Engineer: How does the starting antibody Fv sit on its target, a DUF2283 domain-containing protein from Chloroflexota?

Target: MAFDAGQGHREEFGRERLQVKIYWQEIRRGQRLVMDADDHEEEIGGVRLNKGVYDAFAKTFGYDPGRAVKGIATLEQAKEFVESLRPWELFEGTQDLTVEEEVRSEPT

Starting design: VH: EVQLVQSGAEVKKPGSSVKVSCKASGGSFDELAISWVRQAPGQGLEWMGVILHLFEITNYAQKFQGRVTITADESTSTAYMELSSLRSEDTAVYYCARTDLATGKSGFLYWGQGTLVTVSS VL: NFMLTQPHSVSESPGKTVTISCTRSSGDIGRSYVQWYQQRPGSAPTTVIYENNKRPSGVPDRFSGSIDSSSNSASLTISGLKTEDEADYYCQSYDARKKTYVFGGGTKLTVL

Modelled complex:
């Protein structure tokens, strides 16, 4: 099996499991939702502060084109919208994963 | 209803750049993903890149990485595609096409009329 | 990127049914939506099928799309073929890993 998440391997015998992490990360104008599979990062959703409200998007089936909503009142509601679409489920082996509680700092 | 109107045909010399515009009307520009697709004479469709302006996300096909720049101006609801270091192989009709992030429907449901760019000496 | 392979041309008589195939070279065709576009000479493409098997408003129900996982392919089927259906047809899908759209090479449909 290959592989769209950095290096997918589905059988457990004789092979390492993919290490997949899902986390929010600070960015200049909001946060992005990152899926990191074996050091391959993929932005699967995000929120942006725009004129006092939050705009949100999440990738959907096949990453084409995704879903967006403008004008969400709070950051937490915007993140909740993104997570409700479960964009990580576009990849194999992700159904039991949860988003990390801690928001990671802006990349260096 | 929903329309994408592109700038007019251009004739360019090798080594120069071209910038094609695509003005969107109908619906909210912020909720659009605008792709650029070209078609050389007698050839098929070739995707070049996409912009999701609201989220400052662009993605380019590997073939055009480094030569193509896709931008947008929300105030005029216009997307732009600039292709640099033009060669004769870049002679093509250039289309913009859109998807609607608010509904999440896949596919390029609306297309511009096309802009012929001819590269010749 | 994966490739989408279509026959170069197909032909059929008015009133009959034609099927245009679109085969994905690697990875599962069912992991992304497939679209179908019609392009008449001198015109921009228009969408006849999106999301595997859905028709935009105004597209007649004689156009249908399907996915076959066993052959890793999509198909566009046009029944009750009309001369106005004579056009080039392109399939298209998305490569999530490369973040790119991929078009098939196109099929010229001739209605004899």
């Amino acid at each position: 099996m290959a592989f769209d998440a950095g290096q997918g391997h589905r059988e457990e015998f004789g092979r390492e499991r993919l290490q997949v992490k899902i986390y929010w990360q600070e960015i200049r104008r909001g946060q992005r939702l990152v899926m990191d599979a074996d050091d391959h990062e993929e932005e699967i959703g995000g929120v942006r502060l725009n004129k006092g409200v939050y705009d949100a998007f999440a990738k959907t089936f096949g990453y084409d084109p995704g879903r967006a909503v403008k004008g969400i009142a709070t950051l937490e509601q915007a993140k909740e919208f993104v997570e409700s679409l479960r964009p990580w489920e576009l990849f194999e082996g992700t159904q039991d994963l949860t988003v990390e509680e801690e928001v990671r700092s802006e990349p260096t | 209803e929903v329309q994408l109107v592109q700038s007019g045909a251009e004739v360019k010399k090798p080594g120069s750049s071209v910038k094609v515009s695509c003005k969107a009307s109908g619906g909210s520009f912020d909720e659009l993903a605008i792709s650029w697709v070209r078609q050389a004479p007698g050839q098929g469709l070739e995707w070049m890149g996409v912009i999701l302006h609201l989220f400052e996300i662009t993605n380019y096909a590997q073939k055009f990485q480094g030569r193509v720049t896709i931008t947008a101006d929300e105030s005029t609801s216009t997307a732009y595609m600039e292709l640099s270091s033009l060669r004769s192989e870049d002679t093509a009709v250039y289309y913009c096409a859109r998807t609607d992030l608010a509904t999440g429907k896949s596919g390029f449901l609306y297309w511009g009329q096309g802009t012929l760019v001819t590269v010749s000496s | 990127n994966f490739m989408l392979t279509q026959p170069h041309s197909v032909s059929e008589s008015p009133g009959k049914t034609v099927t245009i195939s679109c085969t994905r070279s690697s990875g599962d065709i069912g992991r992304s939506y497939v679209q179908w576009y019609q392009q008449r000479p001198g015109s921009a493409p228009t969408t006849v099928i999106y999301e595997n098997n859905k028709r935009p408003s105004g597209v007649p129900d004689r156009f249908s799309g399907s996915i076959d996982s066993s052959s890793n392919s999509a198909s566009l089927t046009i029944s009750g073929l009309k001369t106005e259906d004579e056009a080039d047809y392109y399939c298209q899908s998305y490569d999530a890993r490369k973040k790119t759209y991929v078009f098939g090479g196109g099929t010229k449909l001739t209605v004899l």

Analyst: Every structure and outcome here is a model's prediction, and nothing is measured. Numbering runs sequentially along each chain.

Heavy-chain Phe55 lies against target Arg48 and Asp55 through Phe57, while heavy-chain Asp30 forms a salt bridge with target Lys70. Heavy-chain Leu101 shares a backbone hydrogen bond with target Ala68. Light-chain Tyr33, Tyr94 and Tyr101 line the target loop from Phe61 to Asp64, and light-chain Lys99 pairs with target Glu42.

Engineer: What happens with heavy-chain Glu56 to Asp and Thr103 to Glu, plus light-chain Ser32 to Arg and Ala96 to Gly?

Analyst: Computed binding goes down sharply. Glycine removes the methyl group that rests on target Tyr63, and arginine adds bulk near target Phe61 and Gly62. Either might hurt, but the mutant cannot be placed reliably, so the cause stays open.

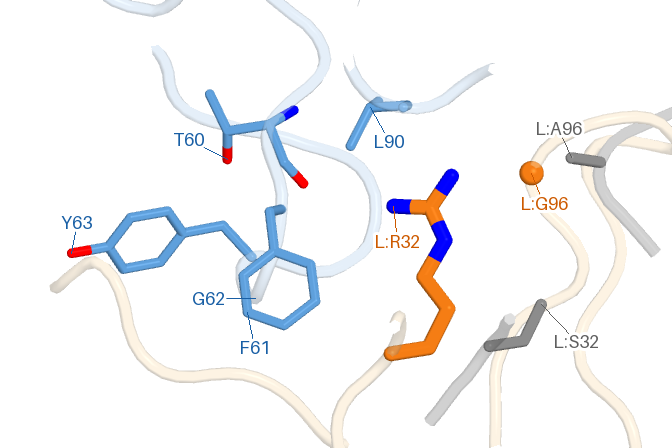
Light-chain Ser32 to Arg and Ala96 to Gly near target Phe61 and Tyr63, with old side chains gray, new ones orange and target residues blue. Throughout, dashed lines are the polar contacts of just the one model drawn; only those that persist from model to model count as bonds in the text.

Engineer: And heavy-chain Leu54 to Phe and Leu101 to Ile, with light-chain Ser32 to Asn and Tyr33 to Asp?

Analyst: This mutant greatly underperforms the start in silico, and its pose is uncertain. Aspartate replaces an aromatic partner of target Phe61 with a charge, while isoleucine branches close to the backbone that bonds to target Ala68. Both are plausible costs, though neither is isolated.

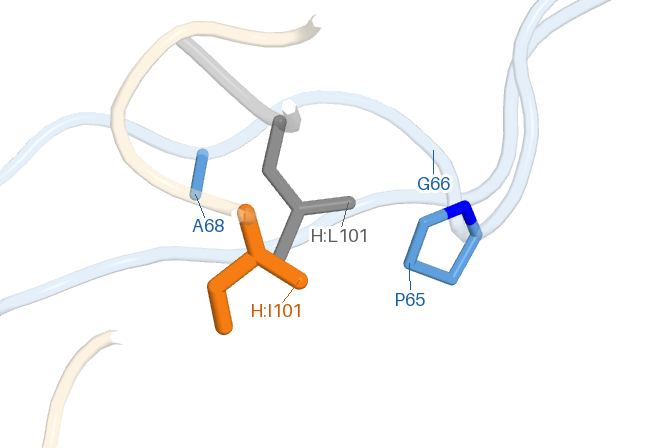
Heavy-chain Leu101 to Ile beside target Pro65, Gly66 and Ala68.

Engineer: What about light-chain Gly30 to Phe, in CDR-L1?

Analyst: Computed binding is essentially unchanged, and the start remains the running best. Both residues only graze target Phe61, so the added ring apparently finds little to hold.

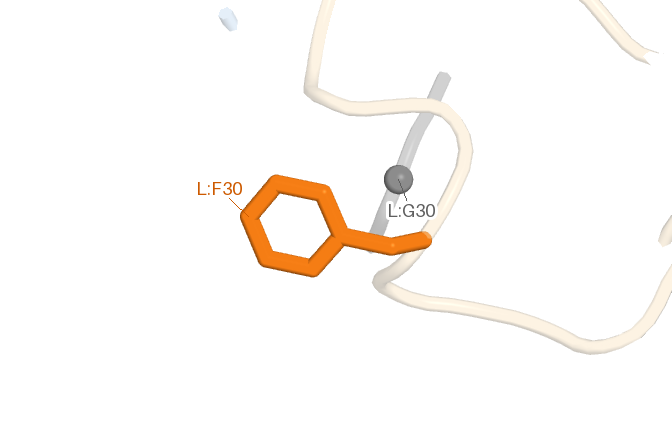
Light-chain Gly30 to Phe, with no target residue near enough to show.

Engineer: How about heavy-chain Asp30 to Gln with light-chain Tyr94 to Lys?

Analyst: The pair underperforms in silico. Glutamine still hydrogen-bonds to target Lys70 but gives up the salt bridge. Lysine gains a bridge to target Asp64 but loses tyrosine's contact with target Gly62 and Tyr63. The new charge pair seems not to repay those losses.

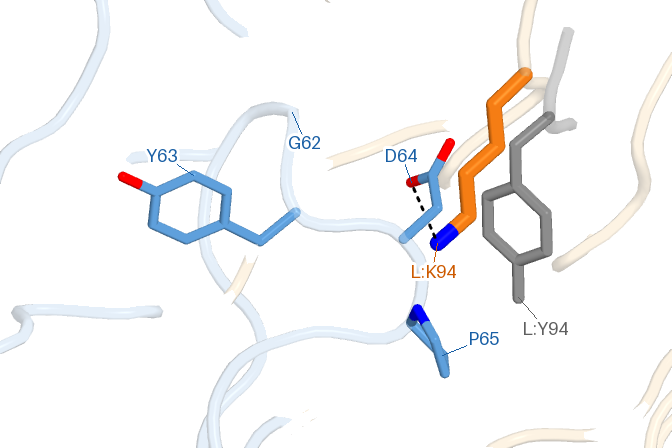
Light-chain Tyr94 to Lys beside target Gly62 through Pro65.

Engineer: What does heavy-chain Thr103 to Tyr do in CDR-H3?

Analyst: Computed binding goes down. Threonine brushes target Arg67, and tyrosine finds no lasting partner. So small a change in contacts does not explain the drop.

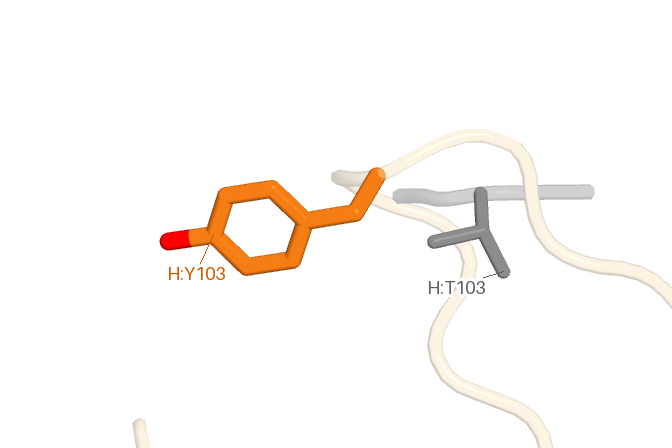
Heavy-chain Thr103 to Tyr, with no target residue close enough to draw.

Engineer: And heavy-chain Ser28 to Ile, Glu31 to Pro and Gly104 to Ile, with light-chain Tyr101 to Phe?

Analyst: It underperforms the start by a wide margin in silico, with no dependable pose. Phenylalanine lacks the hydroxyl that can bond to target Asp64, proline restricts CDR-H1 near target Lys70, and replacing glycine may crowd CDR-H3 near target Pro65 through Arg67. Their effects cannot be separated.

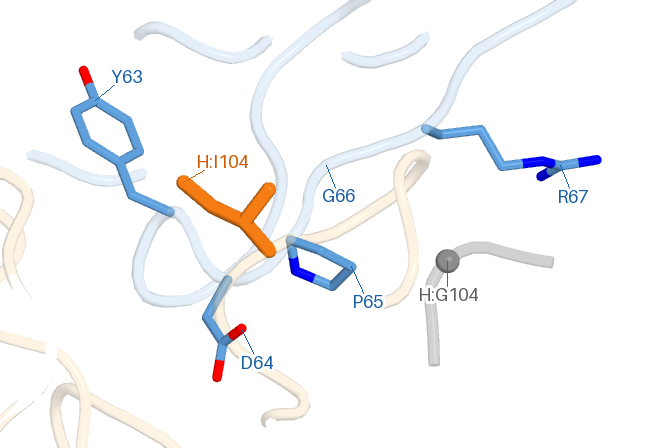
Heavy-chain Gly104 to Ile, overlaid on the earlier pose beside target Tyr63 through Arg67.

Engineer: What about heavy-chain Thr99 to Val, with light-chain Ala96 to Asn, Lys99 to His and Tyr101 to Val?

Analyst: Computed binding stays about level, so none is carried forward. Heavy-chain Val99 keeps the contact with target Pro65. Light-chain Asn96 leaves target Tyr63, and light-chain Val101 loses target Asp64. Histidine trades a salt bridge for hydrogen bonds to target Glu42 and Lys59, so gains and losses may cancel.

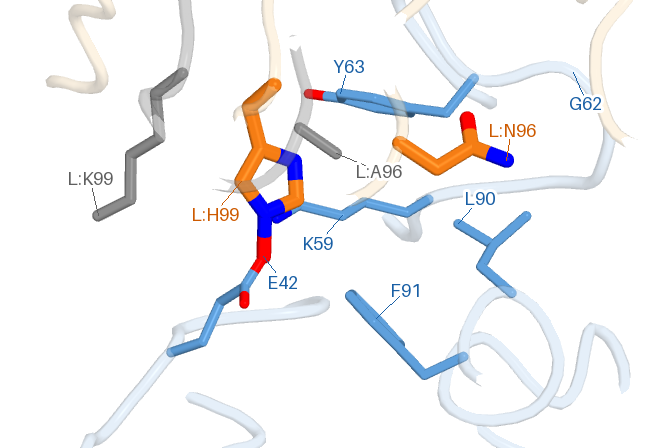
Light-chain Lys99 to His and Ala96 to Asn near target Glu42, Lys59, Tyr63 and Leu90.

Engineer: How does heavy-chain Leu54 to Phe fare alone?

Analyst: It underperforms in silico. This CDR-H2 leucine rests against target Asp55, on a strand. A larger, rigid ring may fit poorly there, although the mutant's placement is too uncertain to show a clash.

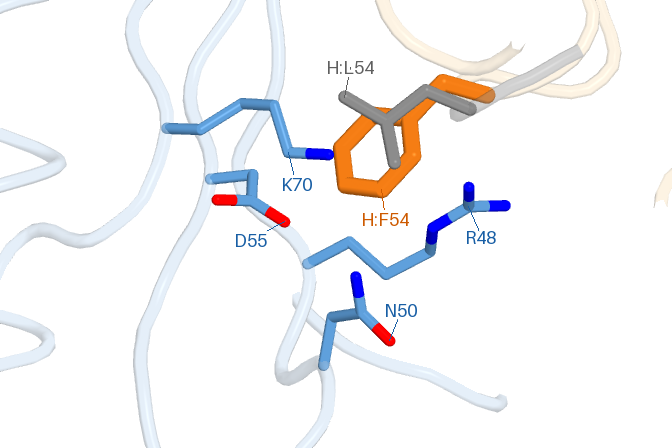
Heavy-chain Leu54 to Phe among target Arg48, Asn50, Asp55 and Lys70.

Engineer: And heavy-chain Leu54 to Lys with light-chain Tyr94 to His?

Analyst: Computed binding goes down steeply, and no trustworthy pose emerges. Lysine could in principle pair with target Asp55, but nearby target Lys70 might repel it. Histidine may also cover target Gly62 through Asp64 less well than tyrosine.

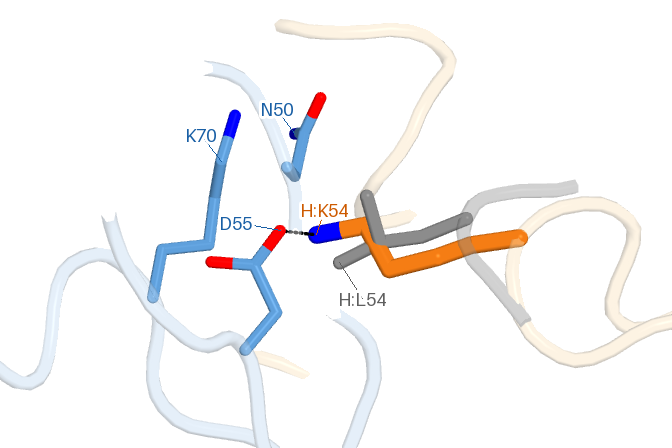
Heavy-chain Leu54 to Lys near target Asn50, Asp55 and Lys70.

Engineer: What happens with heavy-chain Glu31 to Leu and light-chain Arg97 to Ser?

Analyst: This mutant outperforms the start in silico and becomes the running best, with both mutations kept. The CDR-H1 leucine retains contact with target Lys70 and adds target Ala68, a suitable nonpolar partner. Heavy-chain Leu54 also gains a backbone hydrogen bond to target Arg29, and heavy-chain Glu56 a salt bridge with target Arg28. Light-chain position 97 has no stable target contact either way, but its contribution cannot be excluded.

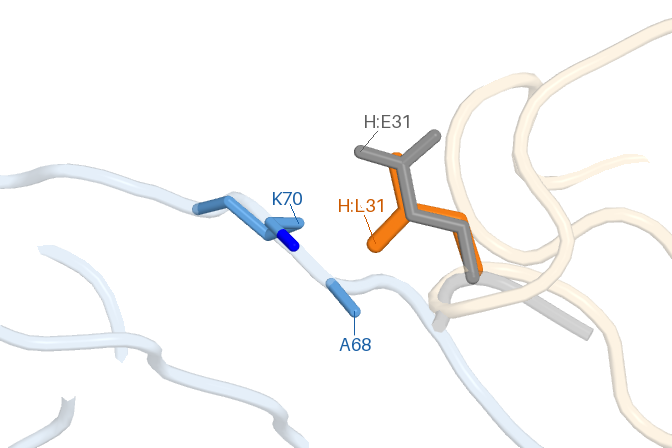
Heavy-chain Glu31 to Leu beside target Ala68 and Lys70.

Engineer: And heavy-chain Ser28 to Asp, Thr103 to Glu and Lys105 to Ala, with light-chain Ala96 to Tyr?

Analyst: Computed binding goes up, and all four join the running best. Aspartate gives a previously unengaged position a salt bridge to target Lys70. In CDR-L3, where alanine now only skims target Glu42, tyrosine reaches target Phe61 and Leu90 and hydrogen-bonds to the backbone of target Gly62.

The two CDR-H3 replacements scarcely meet the target, and that loop loses some packing on target Pro65 through Arg67. The new charge pair and aromatic contacts plausibly outweigh this, though no mutation earns the credit alone.

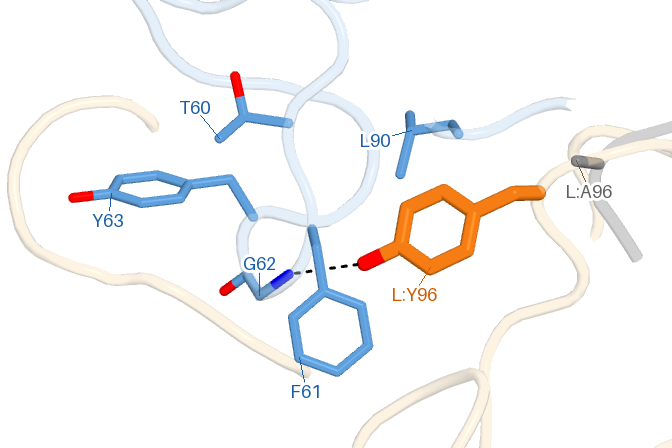
Light-chain Ala96 to Tyr beside target Thr60 through Tyr63 and Leu90.

Engineer: What about heavy-chain Gly104 to Met?

Analyst: In silico, it severely underperforms the running best. Glycine lightly touches target Gly62 and Tyr63, whereas methionine settles against target Arg67. Meanwhile, heavy-chain Leu52 and light-chain Tyr94 lose target Pro65, and heavy-chain Phe55 loses target Ala68. Glycine's small size or flexibility probably lets the surrounding loops seat properly.

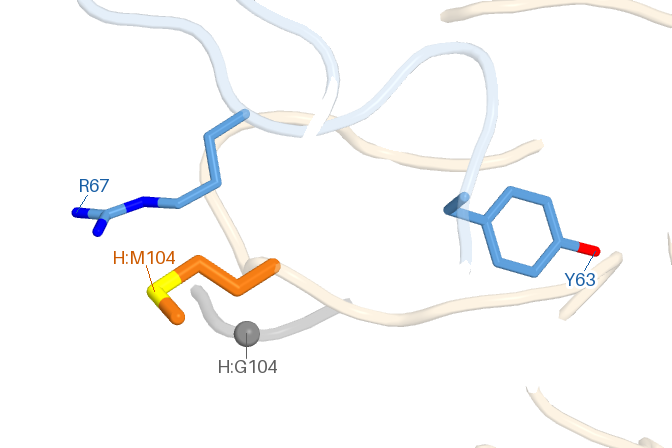
Heavy-chain Gly104 to Met near target Tyr63 and Arg67.

Engineer: How about heavy-chain Leu54 to Gln and Leu101 to Met, with light-chain Arg31 to Phe and Tyr94 to Asp?

Analyst: With these, computed binding goes down. Glutamine bonds to target Asp55 but loses target Arg29 and Lys70, while methionine extends to target Phe57, Gly66 and Arg67. Phenylalanine forfeits arginine's bond to the backbone of target Leu90. Aspartate gives up packing on target Asp64 and Pro65 and puts a like charge near the former. Together, these costs may outweigh methionine's wider reach.

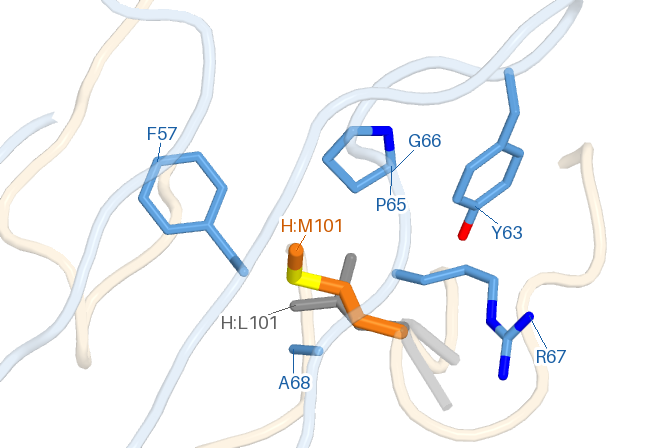
Heavy-chain Leu101 to Met near target Phe57 and Pro65 through Ala68.

Engineer: And heavy-chain Leu31 to Glu with light-chain Tyr96 to Gly?

Analyst: The mutant underperforms heavily in silico, leaving the running best unchanged. Glutamate keeps target Lys70 but loses target Ala68, and glycine gives up tyrosine's hold on target Phe61, Gly62 and Leu90. Other hydrogen bonds to the backbone of target Gly62 and Asp64 vanish too, suggesting that one or both replaced side chains support neighboring contacts.

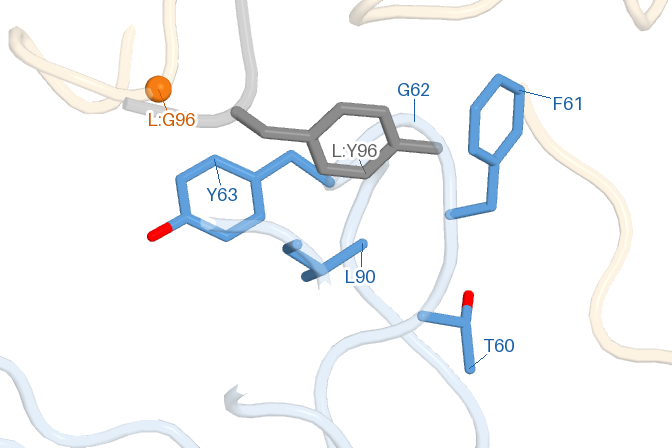
Light-chain Tyr96 to Gly beside target Thr60 through Tyr63 and Leu90.

Engineer: What does heavy-chain Leu52 to Met do in CDR-H2?

Analyst: Computed binding goes up, making this the running best. Methionine keeps leucine's contact with target Pro65 and adds target Phe57, probably because its longer, flexible side chain can span both nonpolar rings. Heavy-chain Thr99 also gains contact with target Asp64, and light-chain Tyr96 bonds to the backbone of target Tyr63.

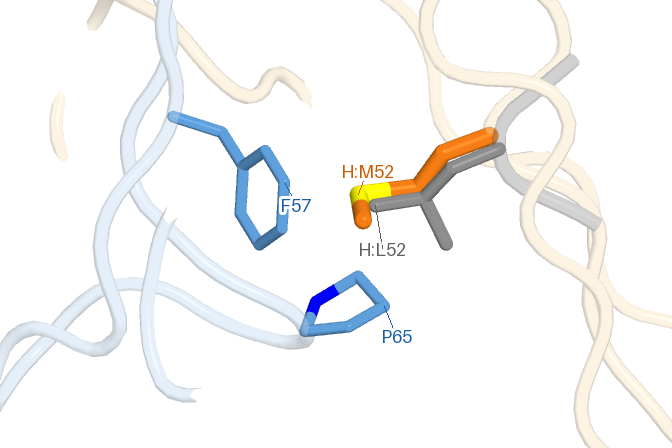
Heavy-chain Leu52 to Met beside target Phe57 and Pro65.

Engineer: Which design is best overall?

Analyst: That last mutant, which far outperforms the start in silico. It carries heavy-chain Asp28, Leu31, Met52, Glu103 and Ala105, with light-chain Tyr96 and Ser97.

Final design: VH: EVQLVQSGAEVKKPGSSVKVSCKASGGDFDLLAISWVRQAPGQGLEWMGVIMHLFEITNYAQKFQGRVTITADESTSTAYMELSSLRSEDTAVYYCARTDLAEGASGFLYWGQGTLVTVSS VL: NFMLTQPHSVSESPGKTVTISCTRSSGDIGRSYVQWYQQRPGSAPTTVIYENNKRPSGVPDRFSGSIDSSSNSASLTISGLKTEDEADYYCQSYDYSKKTYVFGGGTKLTVL

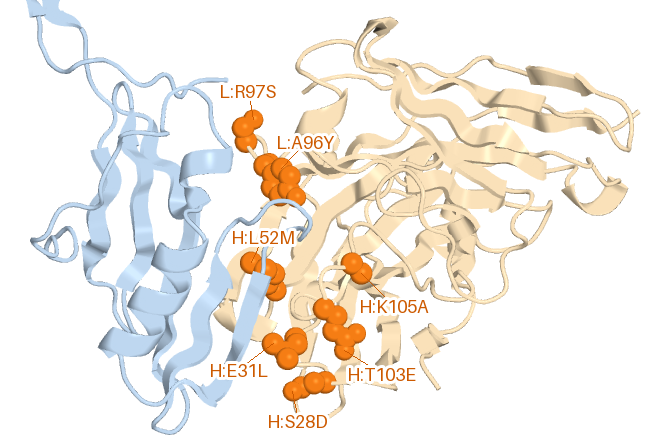
The whole final complex, with the target pale blue, the binder pale orange and side chains that differ from the start as orange spheres.

Engineer: What does this target want from a binder?

Analyst: The predictions favor nonpolar side chains over target Phe57, Pro65 and Ala68, supplied by heavy-chain Leu31, Met52, Phe55, Ile57 and Leu101. They also favor opposite charges: heavy-chain Asp28 and Asp30 for target Lys70, and heavy-chain Glu56 for target Arg29. Light-chain Lys99 pairs with target Glu42, though histidine may also serve.

The target loop from Lys59 to Pro65 appears to suit tyrosines, which combine packing with hydrogen bonding, at light-chain positions 33, 94, 96 and 101. Heavy-chain Thr99, Ser106 and Gly107 add hydrogen bonds to target Asp64.

The predictions argue against bulk at heavy-chain Gly104, tyrosine at heavy-chain position 103 and phenylalanine at heavy-chain position 54. Every mutant replacing heavy-chain Leu54 or light-chain Tyr94, or putting glycine at light-chain position 96, also underperforms in silico, though that evidence comes mostly from combined mutations. Among the gains, only heavy-chain Met52 is supported by a single mutation.